Learning from single replacements in a minibinder against a DUF3077 domain-containing protein

The target is a DUF3077 domain-containing protein, and the sequence shown may be one domain of it.

Target sequence: MNNTSPPQLSNLKTVGLTTFLYCSERPLFQVCPGLPIGDALAQASDLLSLAKAFAEDAAYSKDSDRHAWAAHYLTAMGKAVVDDVVQALAA

Starting minibinder sequence: MSKLKFLKELFEKLAKDEDLAKEEAEKVIKEMPEKFQIFFNFAKSQGISEKDIYKLIVLIGGYLKYYNN

This is the structural model for those sequences.
């Protein structure tokens, strides 16, 4: 009996096991589980757009350290979301 | 997107008003102290100025609030 079929991509959800923003080696946050991967990728795109804007401002700003730190943490958040979606796809 | 513009403008506003940045960051810390107090202490240990940490906390907390609400 064939009781499995490939899931539609629109039905895949974030796994919620990917963590981000570490204190030493202890994670402080994790990706929200159960989010449709399309919505998760839209959030990752938004995070990366913010990170790109902050990185550009760091290149032009006298206060470049704060903008670079913002870009760094926003990138870490976006990467965590993408990594969680990759895990959902591999499942 | 208006959410992205809002968050970036908030960060820039806080860069000009350090007392406001601290007040807003303390509100975020009170909402999730087991995460943001630890983040504050760690970022400080890495050499990030307290002024910048406050702005980062408001930025990260604001994003989480908009996308989790």
């Amino acid at each position: 009996m064939n009781n499995t079929s490939p899931p539609q991509l629109s039905n895949l959800k974030t796994v919620g096991l990917t963590t981000f923003l570490y204190c030493s080696e202890r994670p402080l946050f994790q990706v929200c589980p159960g989010l449709p991967i399309g919505d998760a990728l839209a959030q990752a795109s938004d995070l990366l757009s913010l990170a790109k804007a902050f990185a550009e401002d760091a290149a032009y700003s006298k206060d470049s350290d704060r903008h670079a730190w913002a870009a760094h943490y926003l990138t870490a958040m976006g990467k965590a979301v993408v990594d969680d979606v990759v895990q959902a796809l591999a499942a | 997107m208006s959410k992205l513009k809002f968050l970036k403008e908030l960060f820039e506003k806080l860069a000009k008003d350090e007392d406001l940045a601290k007040e807003e960051a303390e509100k975020v810390i009170k909402e999730m102290p087991e995460k943001f107090q630890i983040f504050f202490n760690f970022a400080k240990s890495q050499g990030i100025s307290e002024k910048d940490i406050y702005k980062l906390i408001v930025l990260i907390g604001g994003y989480l609030k908009y996308y989790n609400n």

All structures, contacts and binding changes described here were computed by a model that judges predicted interfaces; none was measured.

With F42Y in place, in the binder's helix 3, predicted binding rose sharply, and this candidate became the incumbent. The starting design had no confidently modelled pose, so the contacts of F42 could not be read. In the new model, Y42 rested against the target's C23 and S24. Tyrosine keeps phenylalanine's ring and adds a hydroxyl, which probably suits a spot beside a polar serine.

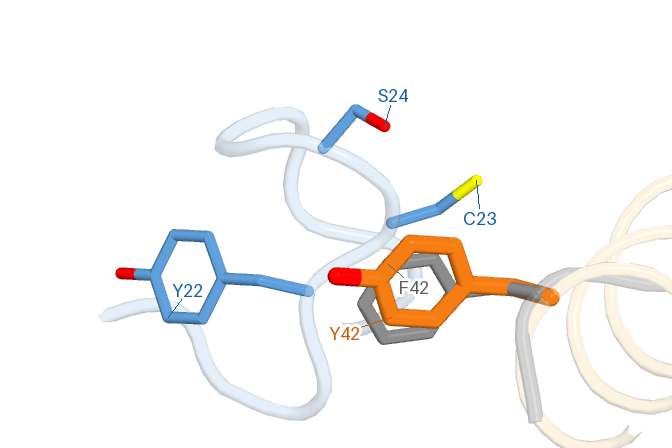
F42Y on the binder, with the old side chain in gray, the new one in orange and the target's Y22, C23 and S24 in blue. These views use one predicted model apiece and draw its polar contacts as dashes; the description keeps to bonds found in a majority of the models.

The F11K variant showed much reduced predicted binding to the target, so the incumbent stood. In helix 1, F11 had lain against the target's F54, R66 and A70. With K11 the model no longer settled on a trustworthy pose, so no new contacts can be described. A likely reason is that lysine put a positive charge where a greasy ring had been, close to the target's own positive R66.

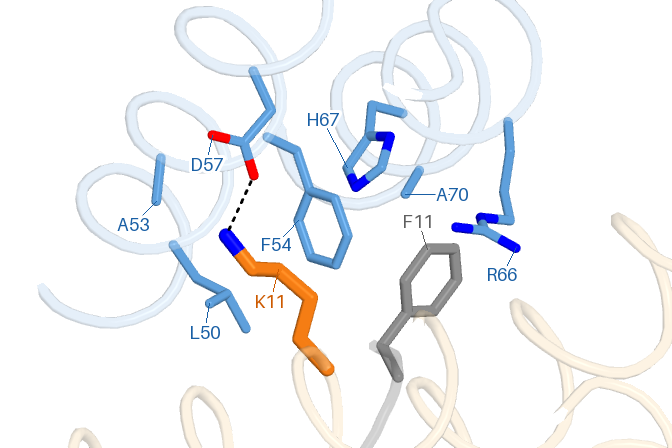
F11K on the binder, shown with the target's L50, A53, F54, D57, R66, H67 and A70.

Y63M is worth a look, because it left predicted binding to the target about where it was; the incumbent was kept. In helix 4, Y63 had hydrogen-bonded to the target's Q43 and touched L47 and M77. M63 kept the two greasy contacts but lost the hydrogen bond. Elsewhere, the binder's K35 gained L28 and L64 gained F20, while Y67 lost D46. The hydrogen bond was perhaps worth little, or its loss was offset by the new contacts.

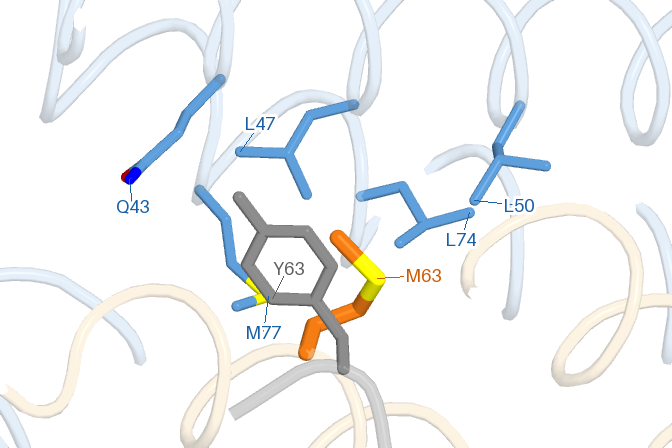
Y63M on the binder, shown with the target's Q43, L47, L50, L74 and M77.

Against the target, the F39H variant was predicted to perform far worse than the incumbent, which stayed in place. F39, in helix 3, had sat against the target's L28 and Y73. H39 left the model without a confident pose, so its contacts are unknown. Histidine is smaller and more polar than phenylalanine, which probably suited these largely greasy neighbors poorly.

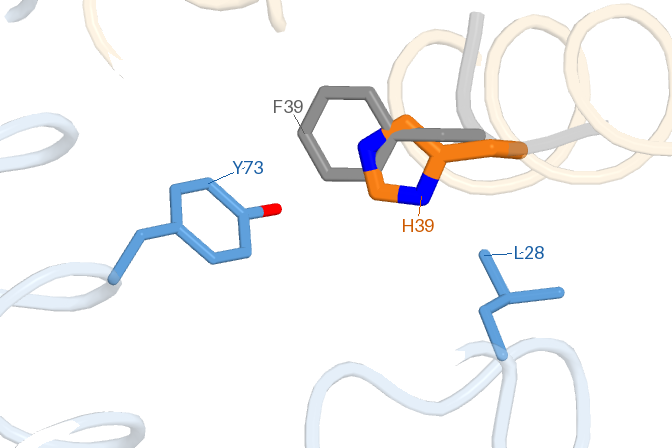
F39H on the binder, laid onto the earlier design's pose, with the target's L28 and Y73.

L64R on the binder: predicted binding was down vs. the incumbent, plainly though not drastically, and the replacement was dropped. In helix 4, L64 had touched the target's F29, whereas R64 found no lasting partner. The binder's Y66 and Y67 picked up new contacts, but Y42 lost S24 and Y63 lost its hydrogen bond to Q43. Swapping a greasy side chain for a charged one beside F29 probably cost more than those gains returned.

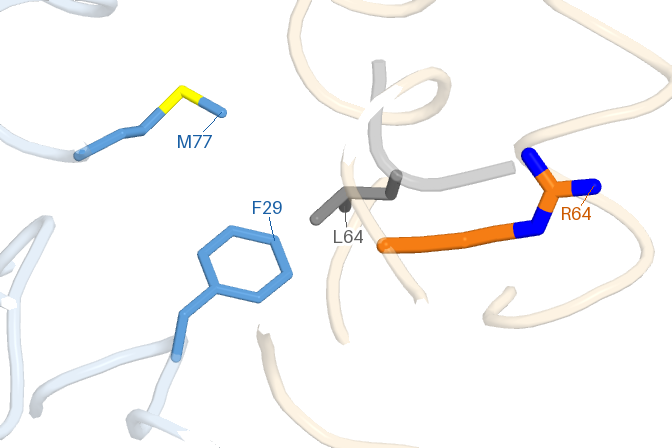
L64R on the binder, shown with the target's F29 and M77.

Judged against the incumbent, M32A conferred no real change in predicted binding to the target, and it was not carried forward. M32 sits in a loop, where it had made only marginal contact with the target's F29; A32 made none that lasted. Meanwhile the binder's Y42 gained Y22, I48 gained Y73 and L64 gained M77. Trimming a side chain that did little probably had little to cost.

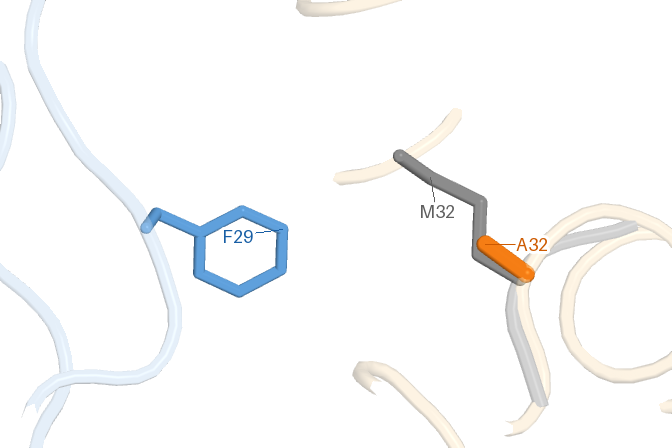
M32A on the binder, shown with the target's F29.

With K35L in place, predicted binding fell, and the incumbent stood. In helix 3, K35's side chain had hydrogen-bonded to the backbone of the target's L28 while lying along F29. L35 touched both L28 and F29 but could not make that hydrogen bond. The binder's Y42 also lost S24, and I60 lost L21, despite new contacts from Q46 and I48. The missing polar link is a plausible cause, since greasy contact was retained at this position.

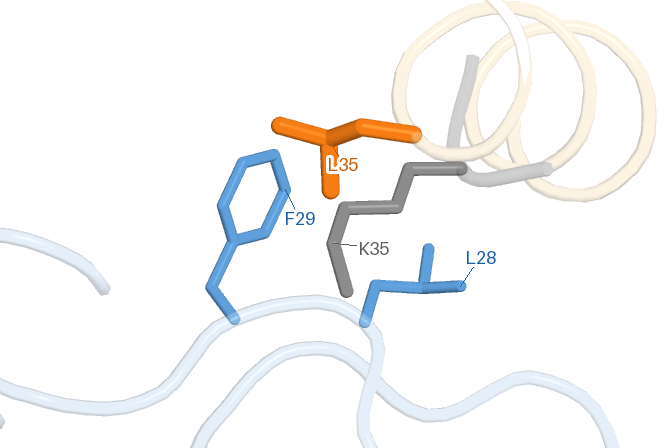
K35L on the binder, shown with the target's L28 and F29.

The F11H variant showed much reduced predicted binding to the target, and the incumbent was unchanged. This was the helix 1 position already tried with lysine, where F11 met the target's F54, R66 and A70. H11 again left no pose the model trusted. Histidine has a ring, but a smaller and more polar one. Taken with F11K, this suggests that the position needs a large greasy side chain, not merely an aromatic one.

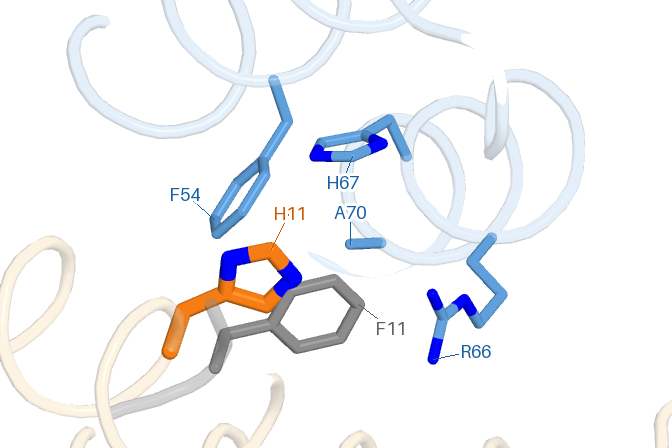
F11H on the binder, shown with the target's F54, R66, H67 and A70.

Y63V is worth a look, because it greatly improved predicted binding to the target, and it became the incumbent alongside Y42. V63 kept Y63's contacts with the target's L47 and M77 and gave up the hydrogen bond to Q43, just as M63 had. The difference therefore lies elsewhere. Here the binder's K3 gained D46 and L4 gained L47, while A15 lost R66 and Y67 lost D46. Valine's smaller size may have let the binder settle closer, though the contacts alone do not prove it.

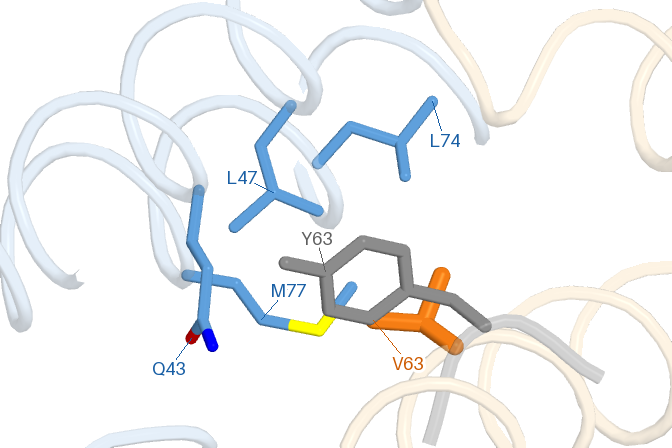
Y63V on the binder, shown with the target's Q43, L47, L74 and M77.

Against the target, the F36I variant was predicted to perform worse than the incumbent, so it was set aside. F36, in helix 3, had lain against the target's F29, and I36 made no lasting contact there. Isoleucine is greasy but smaller than phenylalanine and lacks its flat ring, so it probably failed to fill the same space.

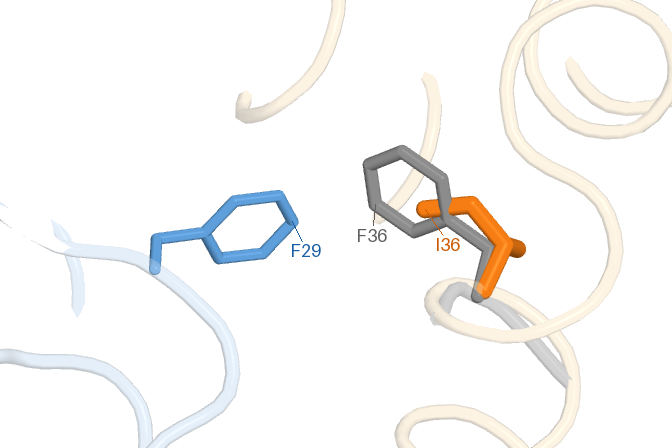
F36I on the binder, shown with the target's F29.

D52E on the binder: predicted binding was down vs. the incumbent, which was retained. In helix 4, D52 had formed a salt bridge with the target's R66, and E52 formed one too. The only recorded loss was the contact between the binder's K3 and the target's D46. Glutamate carries the same charge on a longer side chain, so length may matter here, but the contacts do not really explain the drop.

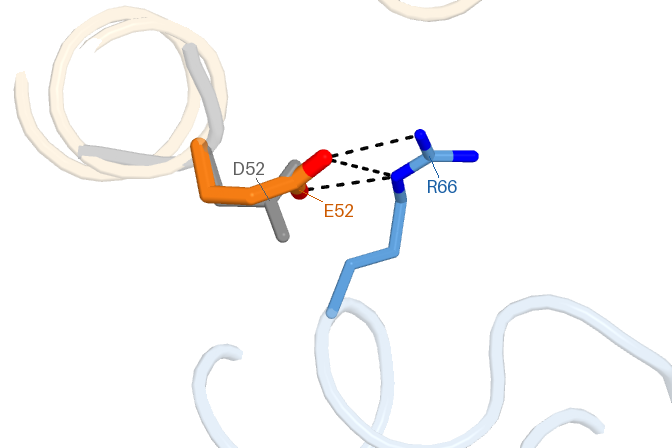
D52E on the binder, shown with the target's R66.

Judged against the incumbent, K3R conferred no clear change in predicted binding to the target, and K3 was kept. This loop residue had rested against the target's D46. R3 held that contact and added a salt bridge, along with a hydrogen bond from its own backbone to D46. Both side chains are positively charged beside a negative residue, so lysine may already have supplied most of the benefit.

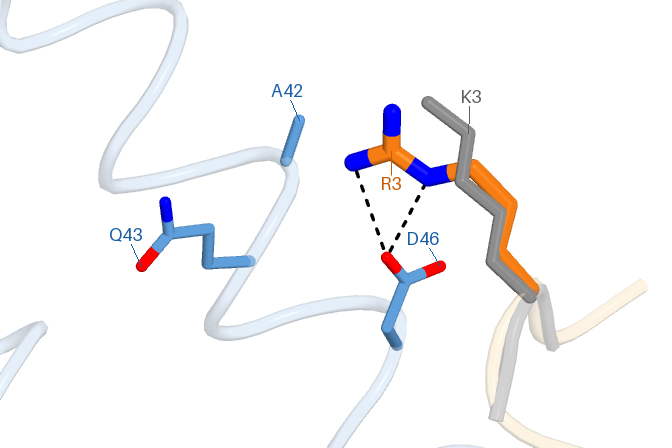
K3R on the binder, shown with the target's A42, Q43 and D46.

With L4Y in place, predicted binding fell, and the incumbent stood. L4, in the same loop, had touched the target's D46, L47 and L50, and Y4 touched all three as well. The losses were nearby: the binder's K3 no longer met D46, and Y67 gave up its hydrogen bond to D46, turning to V31 and V81 instead. The bulkier tyrosine probably disturbed its neighbors.

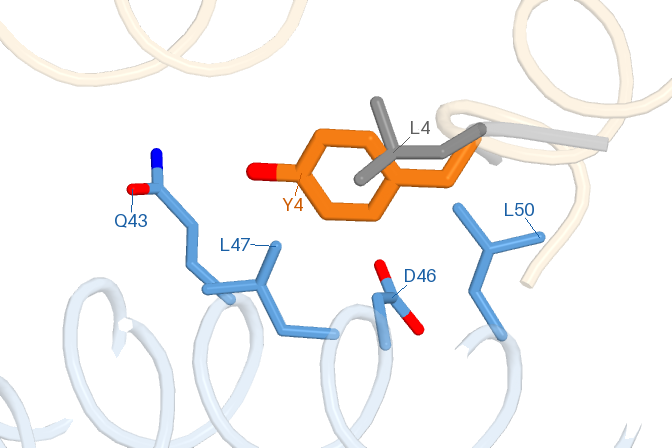
L4Y on the binder, shown with the target's Q43, D46, L47 and L50.

The Y42I variant showed much reduced predicted binding to the target, so Y42 was kept. In helix 3, I42 still touched the target's C23 but lost S24. The binder's K3, L4 and I60 also lost contacts with D46, L47 and L21, while Q46 gained W69 and Y73. Phenylalanine lacks tyrosine's hydroxyl, and isoleucine lacks both hydroxyl and ring. The two trials at this position together suggest that the hydroxyl is useful here.

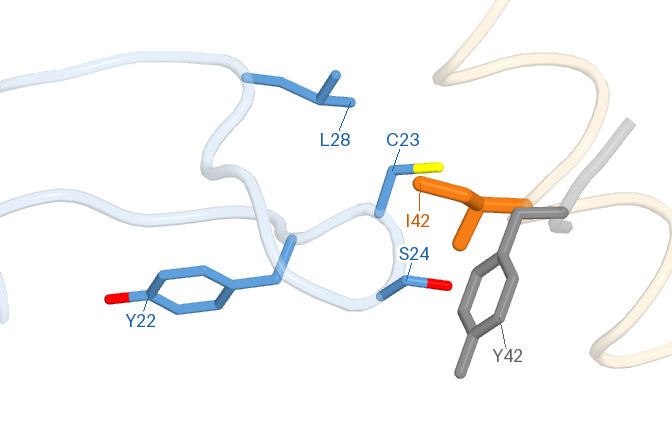
Y42I on the binder, shown with the target's Y22, C23, S24 and L28.

K55L is worth a look, because it improved predicted binding to the target, and it joined Y42 and V63 in the incumbent. K55, in helix 4, had placed its positive charge close to that of the target's R66. L55 lay against R66 instead. Removing the repulsion between like charges is the likeliest reason, perhaps helped by greasy contact with the carbon-rich part of arginine's side chain.

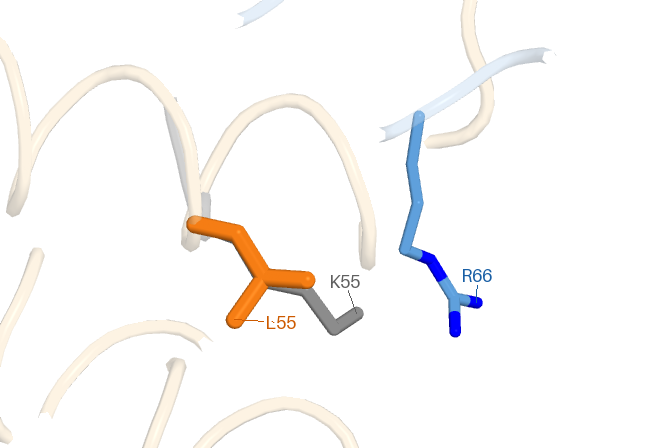
K55L on the binder, shown with the target's R66.

Against the target, the L59A variant was predicted to perform worse than the incumbent, which stayed as it was. L59, in helix 4, had touched the target's F54, A70 and L74. A59 held none of them steadily, and the binder's L64 lost F20. Alanine is probably too small to reach what leucine had filled.

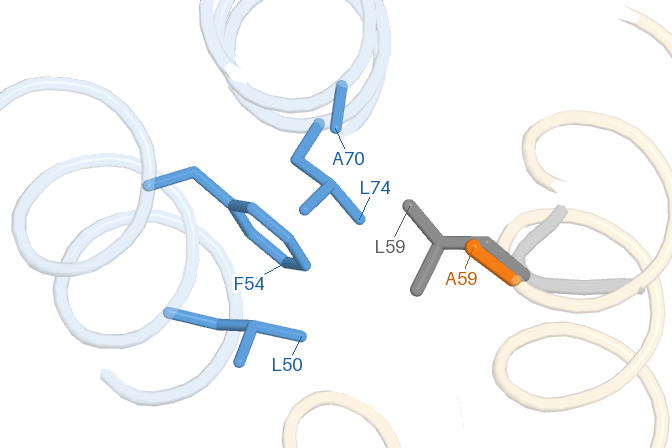
L59A on the binder, shown with the target's L50, F54, A70 and L74.

F36L on the binder: predicted binding was flat vs. the incumbent, and F36 was retained. L36 kept only a slight contact with the target's F29, where F36 had made a fuller one. Isoleucine at this position had lost the contact altogether, so leucine's different shape may be what made it tolerable.

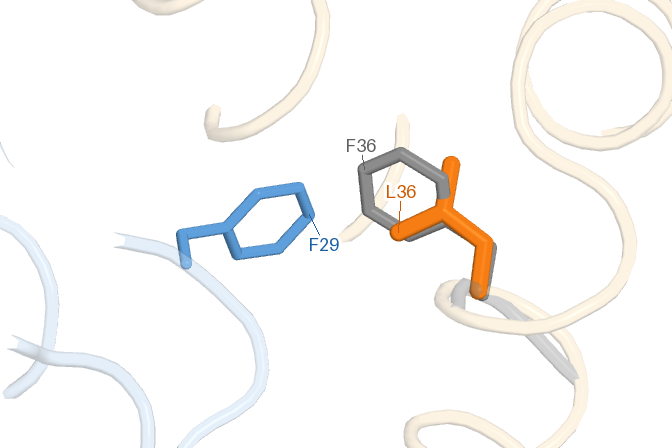
F36L on the binder, shown with the target's F29.

The overall best design was therefore the incumbent carrying F42Y, Y63V and K55L, with predicted binding far better than the starting design's.

Final minibinder sequence: MSKLKFLKELFEKLAKDEDLAKEEAEKVIKEMPEKFQIFFNYAKSQGISEKDIYLLIVLIGGVLKYYNN

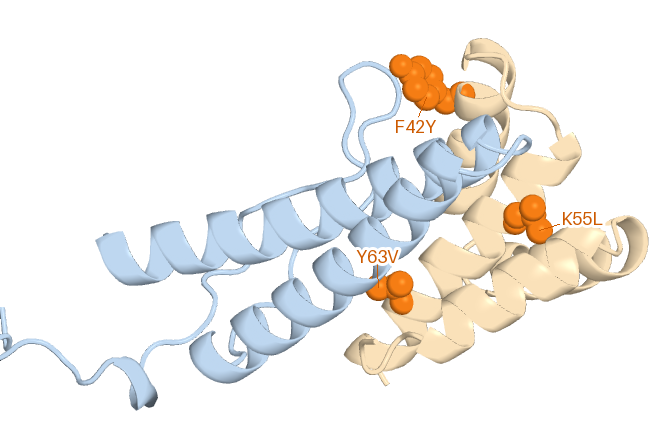
The whole final complex, with the target in pale blue, the binder in pale orange and the side chains that differ from the start as orange spheres.

The predictions favor a binder that meets this target with a mostly greasy face and a few well-placed polar groups. Positions 11 and 39 want phenylalanine, and the more polar replacements tried there were heavily penalized. Position 59 wants leucine's bulk, and position 64 a greasy side chain rather than a charged one. Position 36 accepts phenylalanine or leucine against the target's F29, but not isoleucine. Position 63 favors compact valine over tyrosine or methionine, for reasons the contacts only partly show.

Polar groups earn their place where they have a partner. Tyrosine is favored at 42, beside the target's S24, and lysine at 35, where it reaches the backbone of L28. Near the target's R66, aspartate suits position 52 and leucine suits 55; avoid adding positive charge there. Either lysine or arginine serves at 3, beside the target's D46, while leucine is preferred to bulkier tyrosine at 4. Position 32 appears tolerant. The binder's K8, L56 and I60 also touch the target in the final model, but no replacement tested them, so their importance remains open.